Biochemist: What surface does this 81-residue minibinder cover? The target is a bacterial dehydrogenase.

Target sequence: MGLKDFLQSRRDDAELGRGLWRRAHDRFIRGIDRFHQVLERLADTEMIELIVPDANTLADLIPRVRAVAMEAQRIAPSDGMDIPASPEGTFSDLHRALSKAGNAVALCAEALAMARCFGECSVQCHRKITVERRVQSVVEHVENAERLIARARDEKAAQARNENPALQTTSV

Starting binder: MSIEEEIRAARTKEELYAIFNRLASEGKLTPEIKRALIEQFEEVTGLNPIKVRFLLLDMVVRHAKGKPIDLSKFDKPPFRR

Here is the predicted structure of the unmutated complex.
Amino acid sequence: MGLKDFLQSRRDDAELGRGLWRRAHDRFIRGIDRFHQVLERLADTEMIELIVPDANTLADLIPRVRAVAMEAQRIAPSDGMDIPASPEGTFSDLHRALSKAGNAVALCAEALAMARCFGECSVQCHRKITVERRVQSVVEHVENAERLIARARDEKAAQARNENPALQTTSV
Amino acid sequence: MSIEEEIRAARTKEELYAIFNRLASEGKLTPEIKRALIEQFEEVTGLNPIKVRFLLLDMVVRHAKGKPIDLSKFDKPPFRR
């Protein structure tokens, strides 16, 4: 492990914990890294150029996924395998959305590696179209996770108001 | 000064891009030099390393075709909300 990797791991521990939010984040990051590895090894540089915008879309999701995972760790800390409880099951839904985002990235890498191009590579080729569609699915799962963390934040705020009744007076 | 030392001395994306173009034209983009470029681009731009790797790949492909890259691609995205 290099010095930069060690320092990043320390920051990840502090911001994401070592539980289920950290693991969902790290799975997403590993999926995007795999997509890069597949893209970089393509022999067809025309295809690489066509896919780079999709790759940039995926990479721009990284800070968004990190933000969701950081907020989830802050409001529902996890250090194990169990999903934090909530009355509406919102954290279970959130973890599922993050897991689906990671799975969708893996499908992007699979499409890039396995889809076939018939004829000249262009924006209309099957590989480009398939990758583009699967990248949009990742975007949708991340957007869903963002809606769920916002809902979880609102639910926690509303619960705190309901558990903090108006001023109590006990003076004598 | 070694190539790696020259890369480490660059403090702007414009300086790094100029170094990239020279080295690409000289056929000197070894894996070690690409890694040094990625690390220094990350340092000067603040972008995550995976994004920088995608942008470097874009630069390599564009250089082979005589196409410049728009350096605004190295700007951080605006804060989401």

Structural biologist: It covers a helical face where hydrophobic side chains lie among acidic ones, mainly using its fourth helix. The effect of each mutation is inferred from modelling, so structures and outcomes alike are computed, not measured.

Biochemist: True or false: with alanine in place of Asn48, histidine in place of Arg53 and lysine in place of Leu57, the binder holds less tightly.

Structural biologist: True, far less tightly by prediction, so the start remains the running best. Originally, loop residue Asn48 touches target Ile62, while on helix 4 Arg53 meets target His36 and Leu57 meets target Leu39, Glu40 and Ile48. The variant cannot be placed reliably. A charge against those hydrophobic neighbours may contribute.

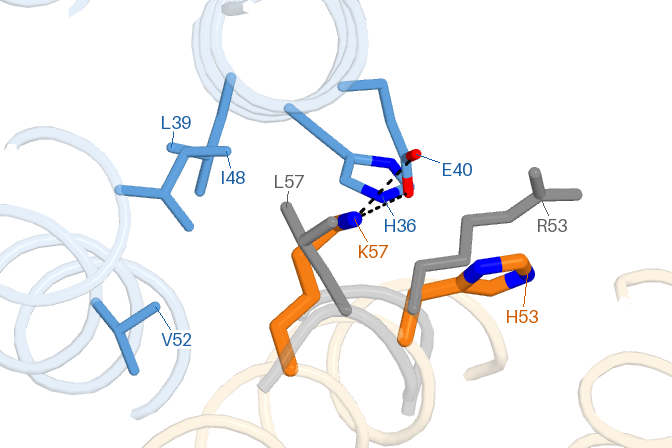
Lysine in place of Leu57 and histidine in place of Arg53 near target His36, Leu39 and Ile48, with old side chains gray, new ones orange and target residues blue. Throughout, dashed lines are the polar contacts of just the one model drawn; the discussion ignores those that don't recur across predictions.

Biochemist: Is it a worse binder with histidine in place of Arg53, leucine in place of Asp58 and histidine in place of Pro77?

Structural biologist: No, predicted binding is about the same, and the start stays. His53 keeps the contact with target His36, and Leu58 reaches target Glu49 as well as Val52. Loop position 77 loses a glancing touch on target Asp60, and binder Arg62 replaces Lys67 in pairing with target Glu49.

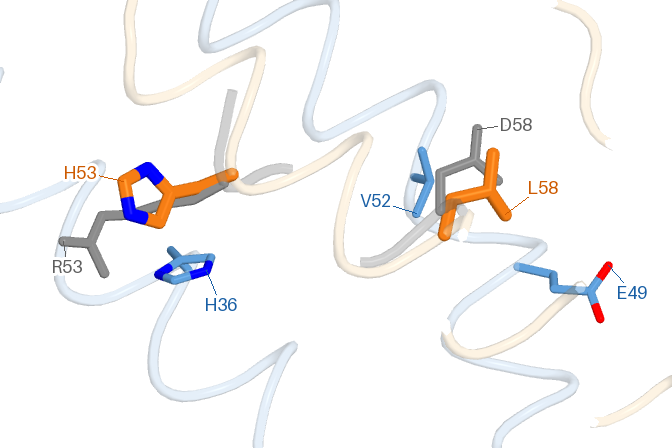
Leucine in place of Asp58 and histidine in place of Arg53, with target His36, Glu49 and Val52.

Biochemist: Can isoleucine in place of Arg53, alone, out-bind the running best?

Structural biologist: No, it is predicted to fall far short and is dropped. Arginine rests against target His36, but the variant has no dependable placement, so contacts cannot explain the loss.

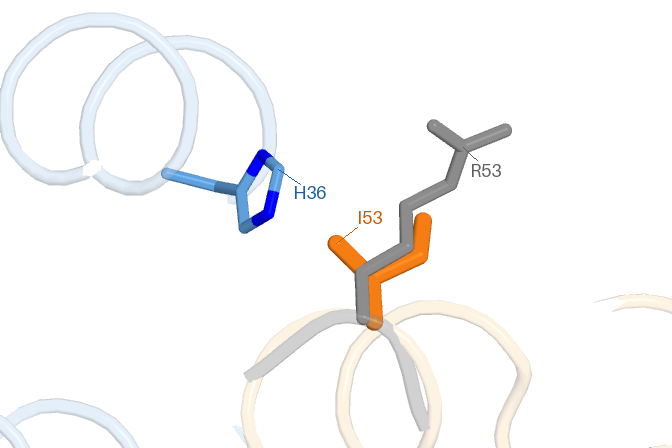
Isoleucine in place of Arg53 beside target His36, overlaid on the earlier pose.

Biochemist: Tyrosine in place of Ile50, arginine in place of Lys51 and isoleucine in place of Arg53: gain, loss or wash?

Structural biologist: A predicted gain, and all three carry forward. Tyr50 keeps the packing against target Ile32, Asp33 and Ile62 and adds a hydrogen bond to Asp33. Arg51 retains target Ala59 and the salt bridge to Asp60, and also reaches Asn56. Ile53 touches target His36. Since it hurts alone, its two partners probably compensate for it.

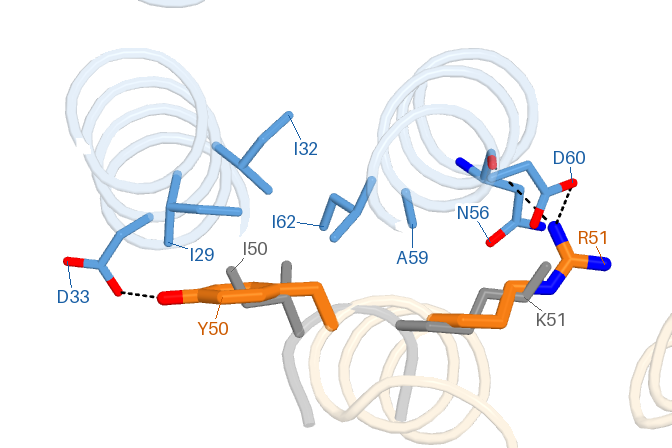
Tyrosine in place of Ile50 and arginine in place of Lys51, with target Ile32, Asp33, Asn56 and Asp60.

Biochemist: Is binding preserved with valine in place of Phe54, proline in place of Leu57 and asparagine in place of Lys65?

Structural biologist: No, modelled binding is greatly reduced, and no convincing complex forms. In the running best, which stays, Phe54 lies against target Ile32, His36, Leu39, Ala55 and Ala59, and Lys65 pairs with target Glu46 and Glu49. Losing the ring, losing the charge or distorting the helix at 57 could each matter.

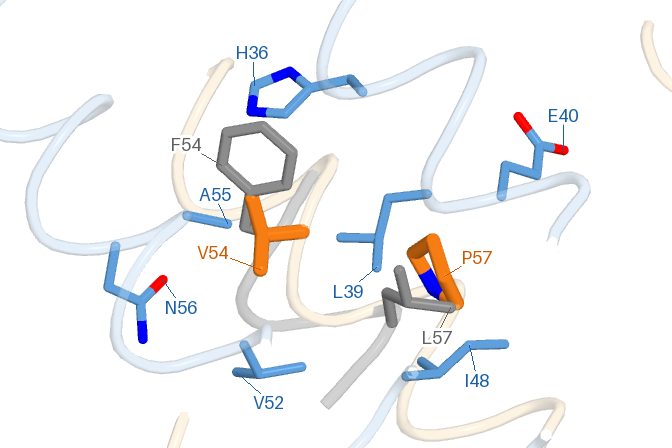
Valine in place of Phe54 and proline in place of Leu57, with target His36, Leu39 and Ile48.

Biochemist: With glutamate in place of Tyr50, does the binder become less sticky?

Structural biologist: Yes, less sticky in the prediction, so tyrosine stays. The binder docks differently, with Glu50 against target Asp44 and Ile48 and near the like charge of Glu49. A carboxylate presumably suits the original site poorly, between target Asp33 and two isoleucines.

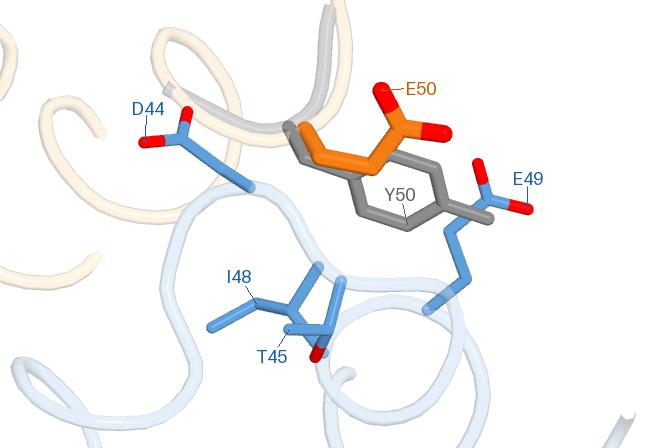
Glutamate in place of Tyr50 near target Asp44, Ile48 and Glu49, with the old binder overlaid on the new pose.

Biochemist: True or false: glutamine in place of Asn48, valine in place of Leu55 and aspartate in place of Val61 loosen binding.

Structural biologist: True, the computed loss is large, and none is kept. Beforehand, Asn48 hydrogen-bonds to the backbone of target Ala59, Leu55 grazes target Asn56, and Val61 contacts target Ile48 and Glu49. The variant's position is uncertain, but aspartate could be repelled by that glutamate.

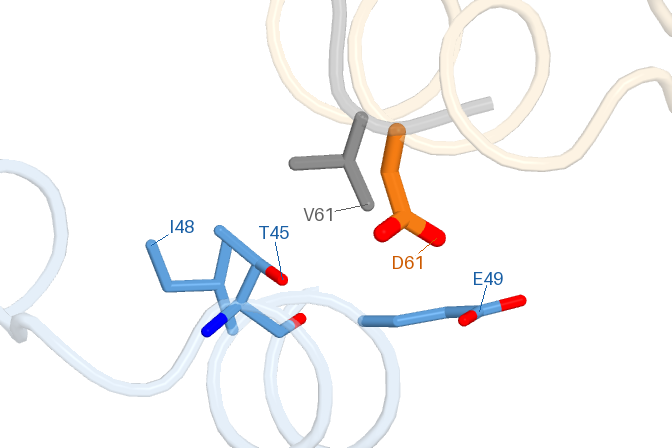
Aspartate in place of Val61 near target Thr45, Ile48 and Glu49, overlaid on the earlier pose.

Biochemist: Is the binder worse with alanine in place of Lys73?

Structural biologist: No, it is predicted to bind better and becomes the running best. Neither side chain at this loop position touches the target consistently. The only new feature is binder Asp58 approaching the like-charged target Glu49, so the contacts don't explain the gain.

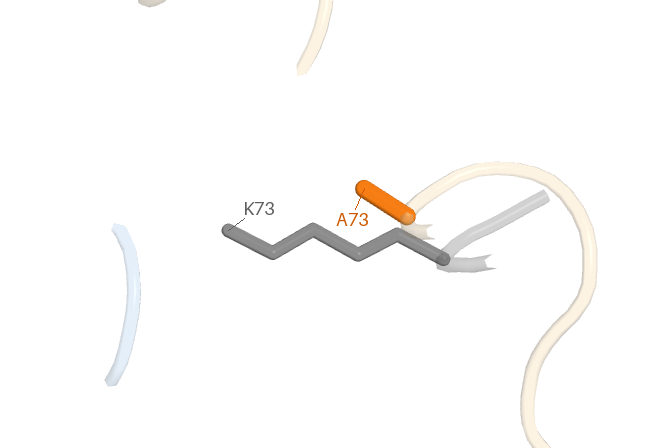
Alanine in place of Lys73, with no target residue close enough to draw.

Biochemist: Can a variant with tyrosine in place of Glu42 and methionine in place of Arg51 out-bind that?

Structural biologist: No, it falls far short in the model and is set aside. On helix 3, position 42 loses its salt bridge to target Lys4. Met51 still touches target Asn56 but gives up the hydrogen bond there, along with Ala59 and the bridge to Asp60. Either lost charge pair could be responsible.

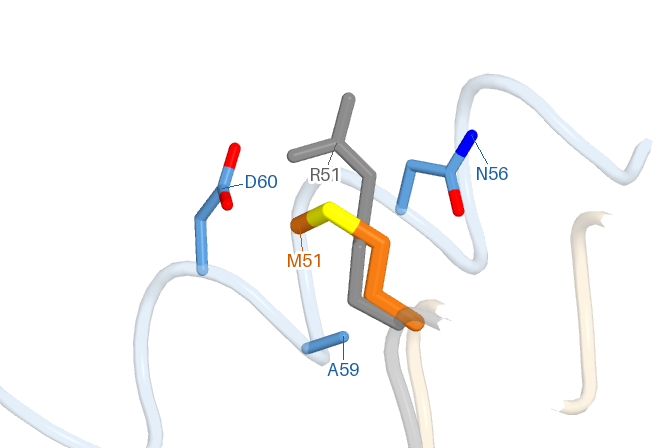
Methionine in place of Arg51, with target Asn56, Ala59 and Asp60.

Biochemist: Tyrosine in place of Glu42, lysine in place of Ile53 and serine in place of Phe54: gain, loss or wash?

Structural biologist: A large predicted loss, so nothing carries forward. Position 42 again loses target Lys4. Lys53 trades target His36 for a salt bridge to Glu40, and Ser54 hydrogen-bonds to target Asn56. These polar contacts apparently cannot make up for the missing ring and other losses.

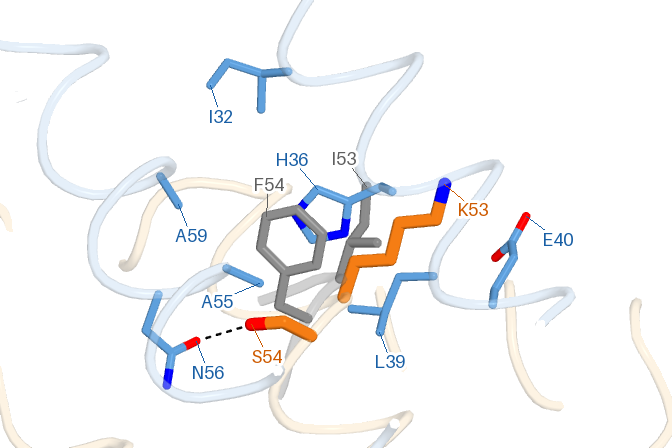
Serine in place of Phe54 and lysine in place of Ile53, with target His36, Leu39, Glu40 and Asn56.

Biochemist: Is binding preserved with proline in place of Leu55 and proline in place of Lys76?

Structural biologist: Preserved and improved, by prediction, and both are kept. Pro55 sits against target Asn56, which leucine only grazes, while Pro76 in the loop makes no consistent contact. Binder Asn48, Tyr50 and Arg62 gain packing against target Ile62, His36 and Glu49 respectively, though binder Arg51 and Lys65 lose some. Proline usually strains a helix, but here the pair may subtly reseat it.

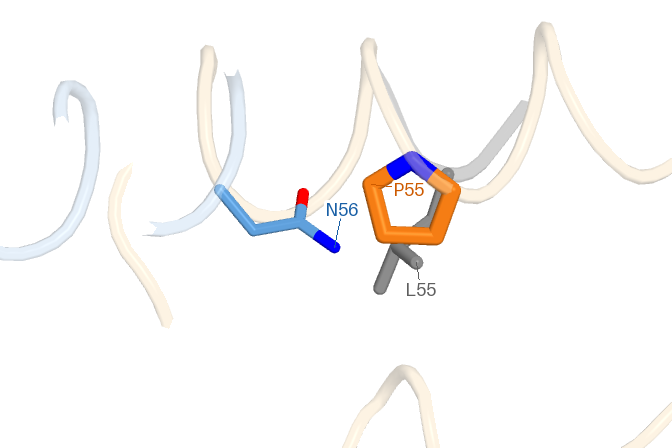
Proline in place of Leu55 beside target Asn56.

Biochemist: Does the binder become less sticky with serine in place of Tyr50, aspartate in place of Phe54 and arginine in place of Lys67?

Structural biologist: Yes, it is expected to be far less sticky, with no reliable docking, and is discarded. Arginine could in principle keep the salt bridges from loop residue Lys67 to target Glu46 and Glu49. I suspect the removal of both rings from around target Ile32 and His36.

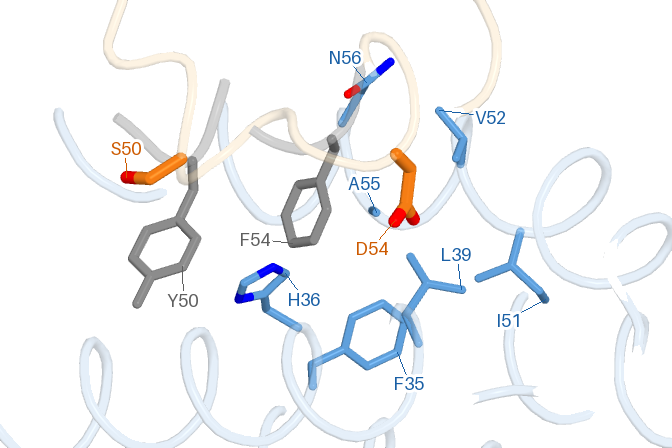
Aspartate in place of Phe54 and serine in place of Tyr50 near target Phe35, His36 and Leu39, overlaid on the earlier pose.

Biochemist: True or false: tyrosine in place of Phe54, asparagine in place of Asp58 and histidine in place of Arg80 weaken binding.

Structural biologist: True, predicted binding drops sharply, and the running best stands. Tyr54 keeps most of the ring's neighbours but loses target Ile32, while Asn58 still touches target Val52. Loop position 80 loses its contact with target Arg64 and salt bridge to Glu146, and binder Glu39 parts from target Lys4. No single mutation can be blamed.

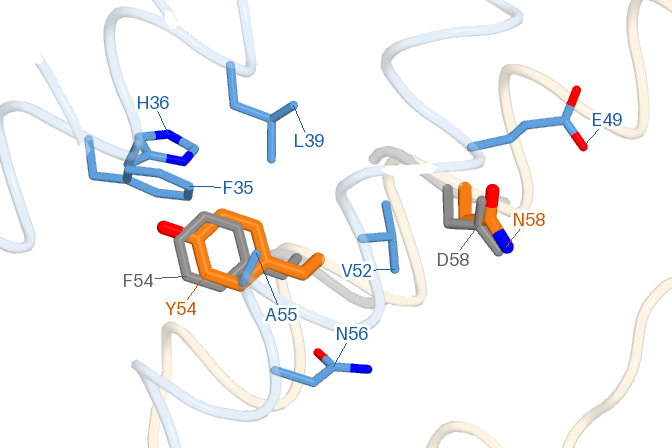
Tyrosine in place of Phe54 and asparagine in place of Asp58, with target His36, Leu39, Val52 and Ala55.

Biochemist: Is it worse with glutamate in place of Tyr50, lysine in place of Arg51 and lysine in place of Arg62?

Structural biologist: Yes, far worse as modelled, with no trustworthy arrangement, so none is adopted. The lysines retain the charge that pairs Arg51 with target Asp60 and Arg62 with target Glu49. Glutamate at 50, already harmful alone, is the likeliest cause.

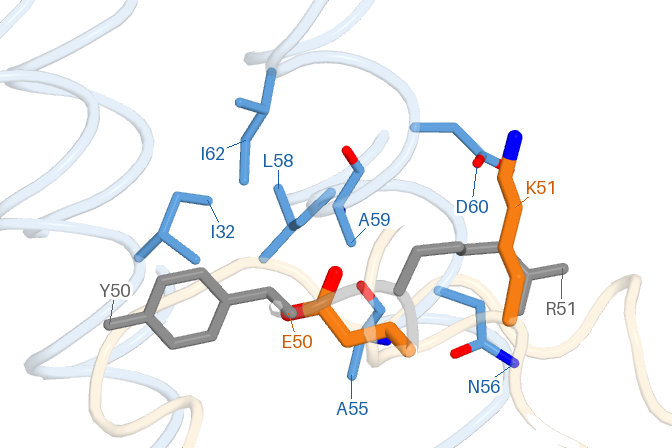
Glutamate in place of Tyr50 and lysine in place of Arg51 near target Ile32, Asp60 and Ile62, overlaid on the earlier pose.

Biochemist: Can aspartate in place of Glu39, phenylalanine in place of Arg51 and glutamate in place of Lys65 beat the running best?

Structural biologist: No, predicted binding falls far short, and the pose is unresolved. All three original residues form salt bridges: Glu39, on helix 3, to target Lys4, Arg51 to target Asp60, and Lys65 to target Glu46 and Glu49. Shortening one side chain, neutralising another and reversing the third's charge plausibly disrupts those pairings.

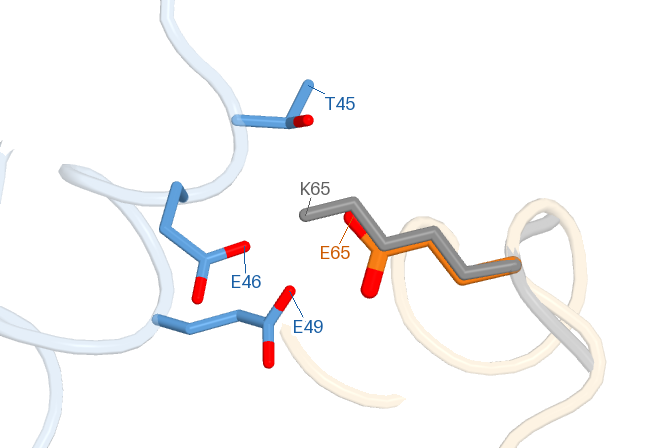
Glutamate in place of Lys65 near target Thr45, Glu46 and Glu49, overlaid on the earlier pose.

Biochemist: Which design is best overall?

Structural biologist: The one carrying Tyr50, Arg51, Ile53, Pro55, Ala73 and Pro76. It is predicted to bind far better than the start, with a confidently modelled interface.

Final binder: MSIEEEIRAARTKEELYAIFNRLASEGKLTPEIKRALIEQFEEVTGLNPYRVIFPLLDMVVRHAKGKPIDLSAFDPPPFRR

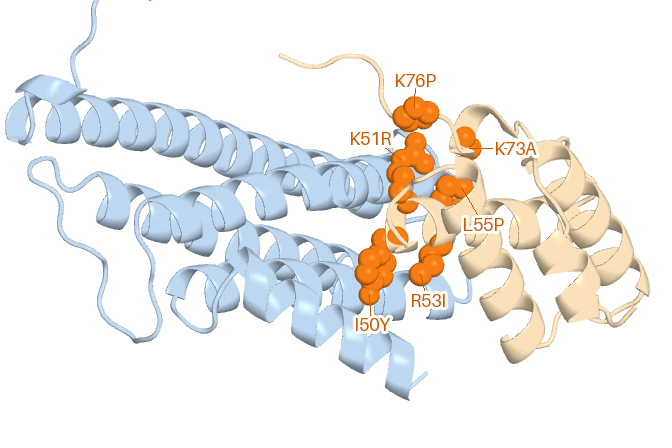
The final complex, with the target pale blue, the binder pale orange and side chains that differ from the start as orange spheres.

Biochemist: So what does this target want from a binder?

Structural biologist: The predictions favor a helix with a hydrophobic face: Phe54 over target Ile32, His36 and Leu39, Leu57 and Val61 against target Ile48, and Tyr50 both packing and hydrogen-bonding to target Asp33. Around it they favor complementary charges: Arg51 for target Asp60, Arg62, Lys65 and Lys67 for the target's Glu46 and Glu49 patch, Arg80 for target Glu146, and an acid on helix 3 for target Lys4.

They disfavor glutamate at binder position 50, and isoleucine at 53 without the accompanying mutations at 50 and 51. Less certainly, because those mutations come in groups, they argue against replacing Phe54, putting charges at 57 or 61, or removing the positive charges at 51 and 65.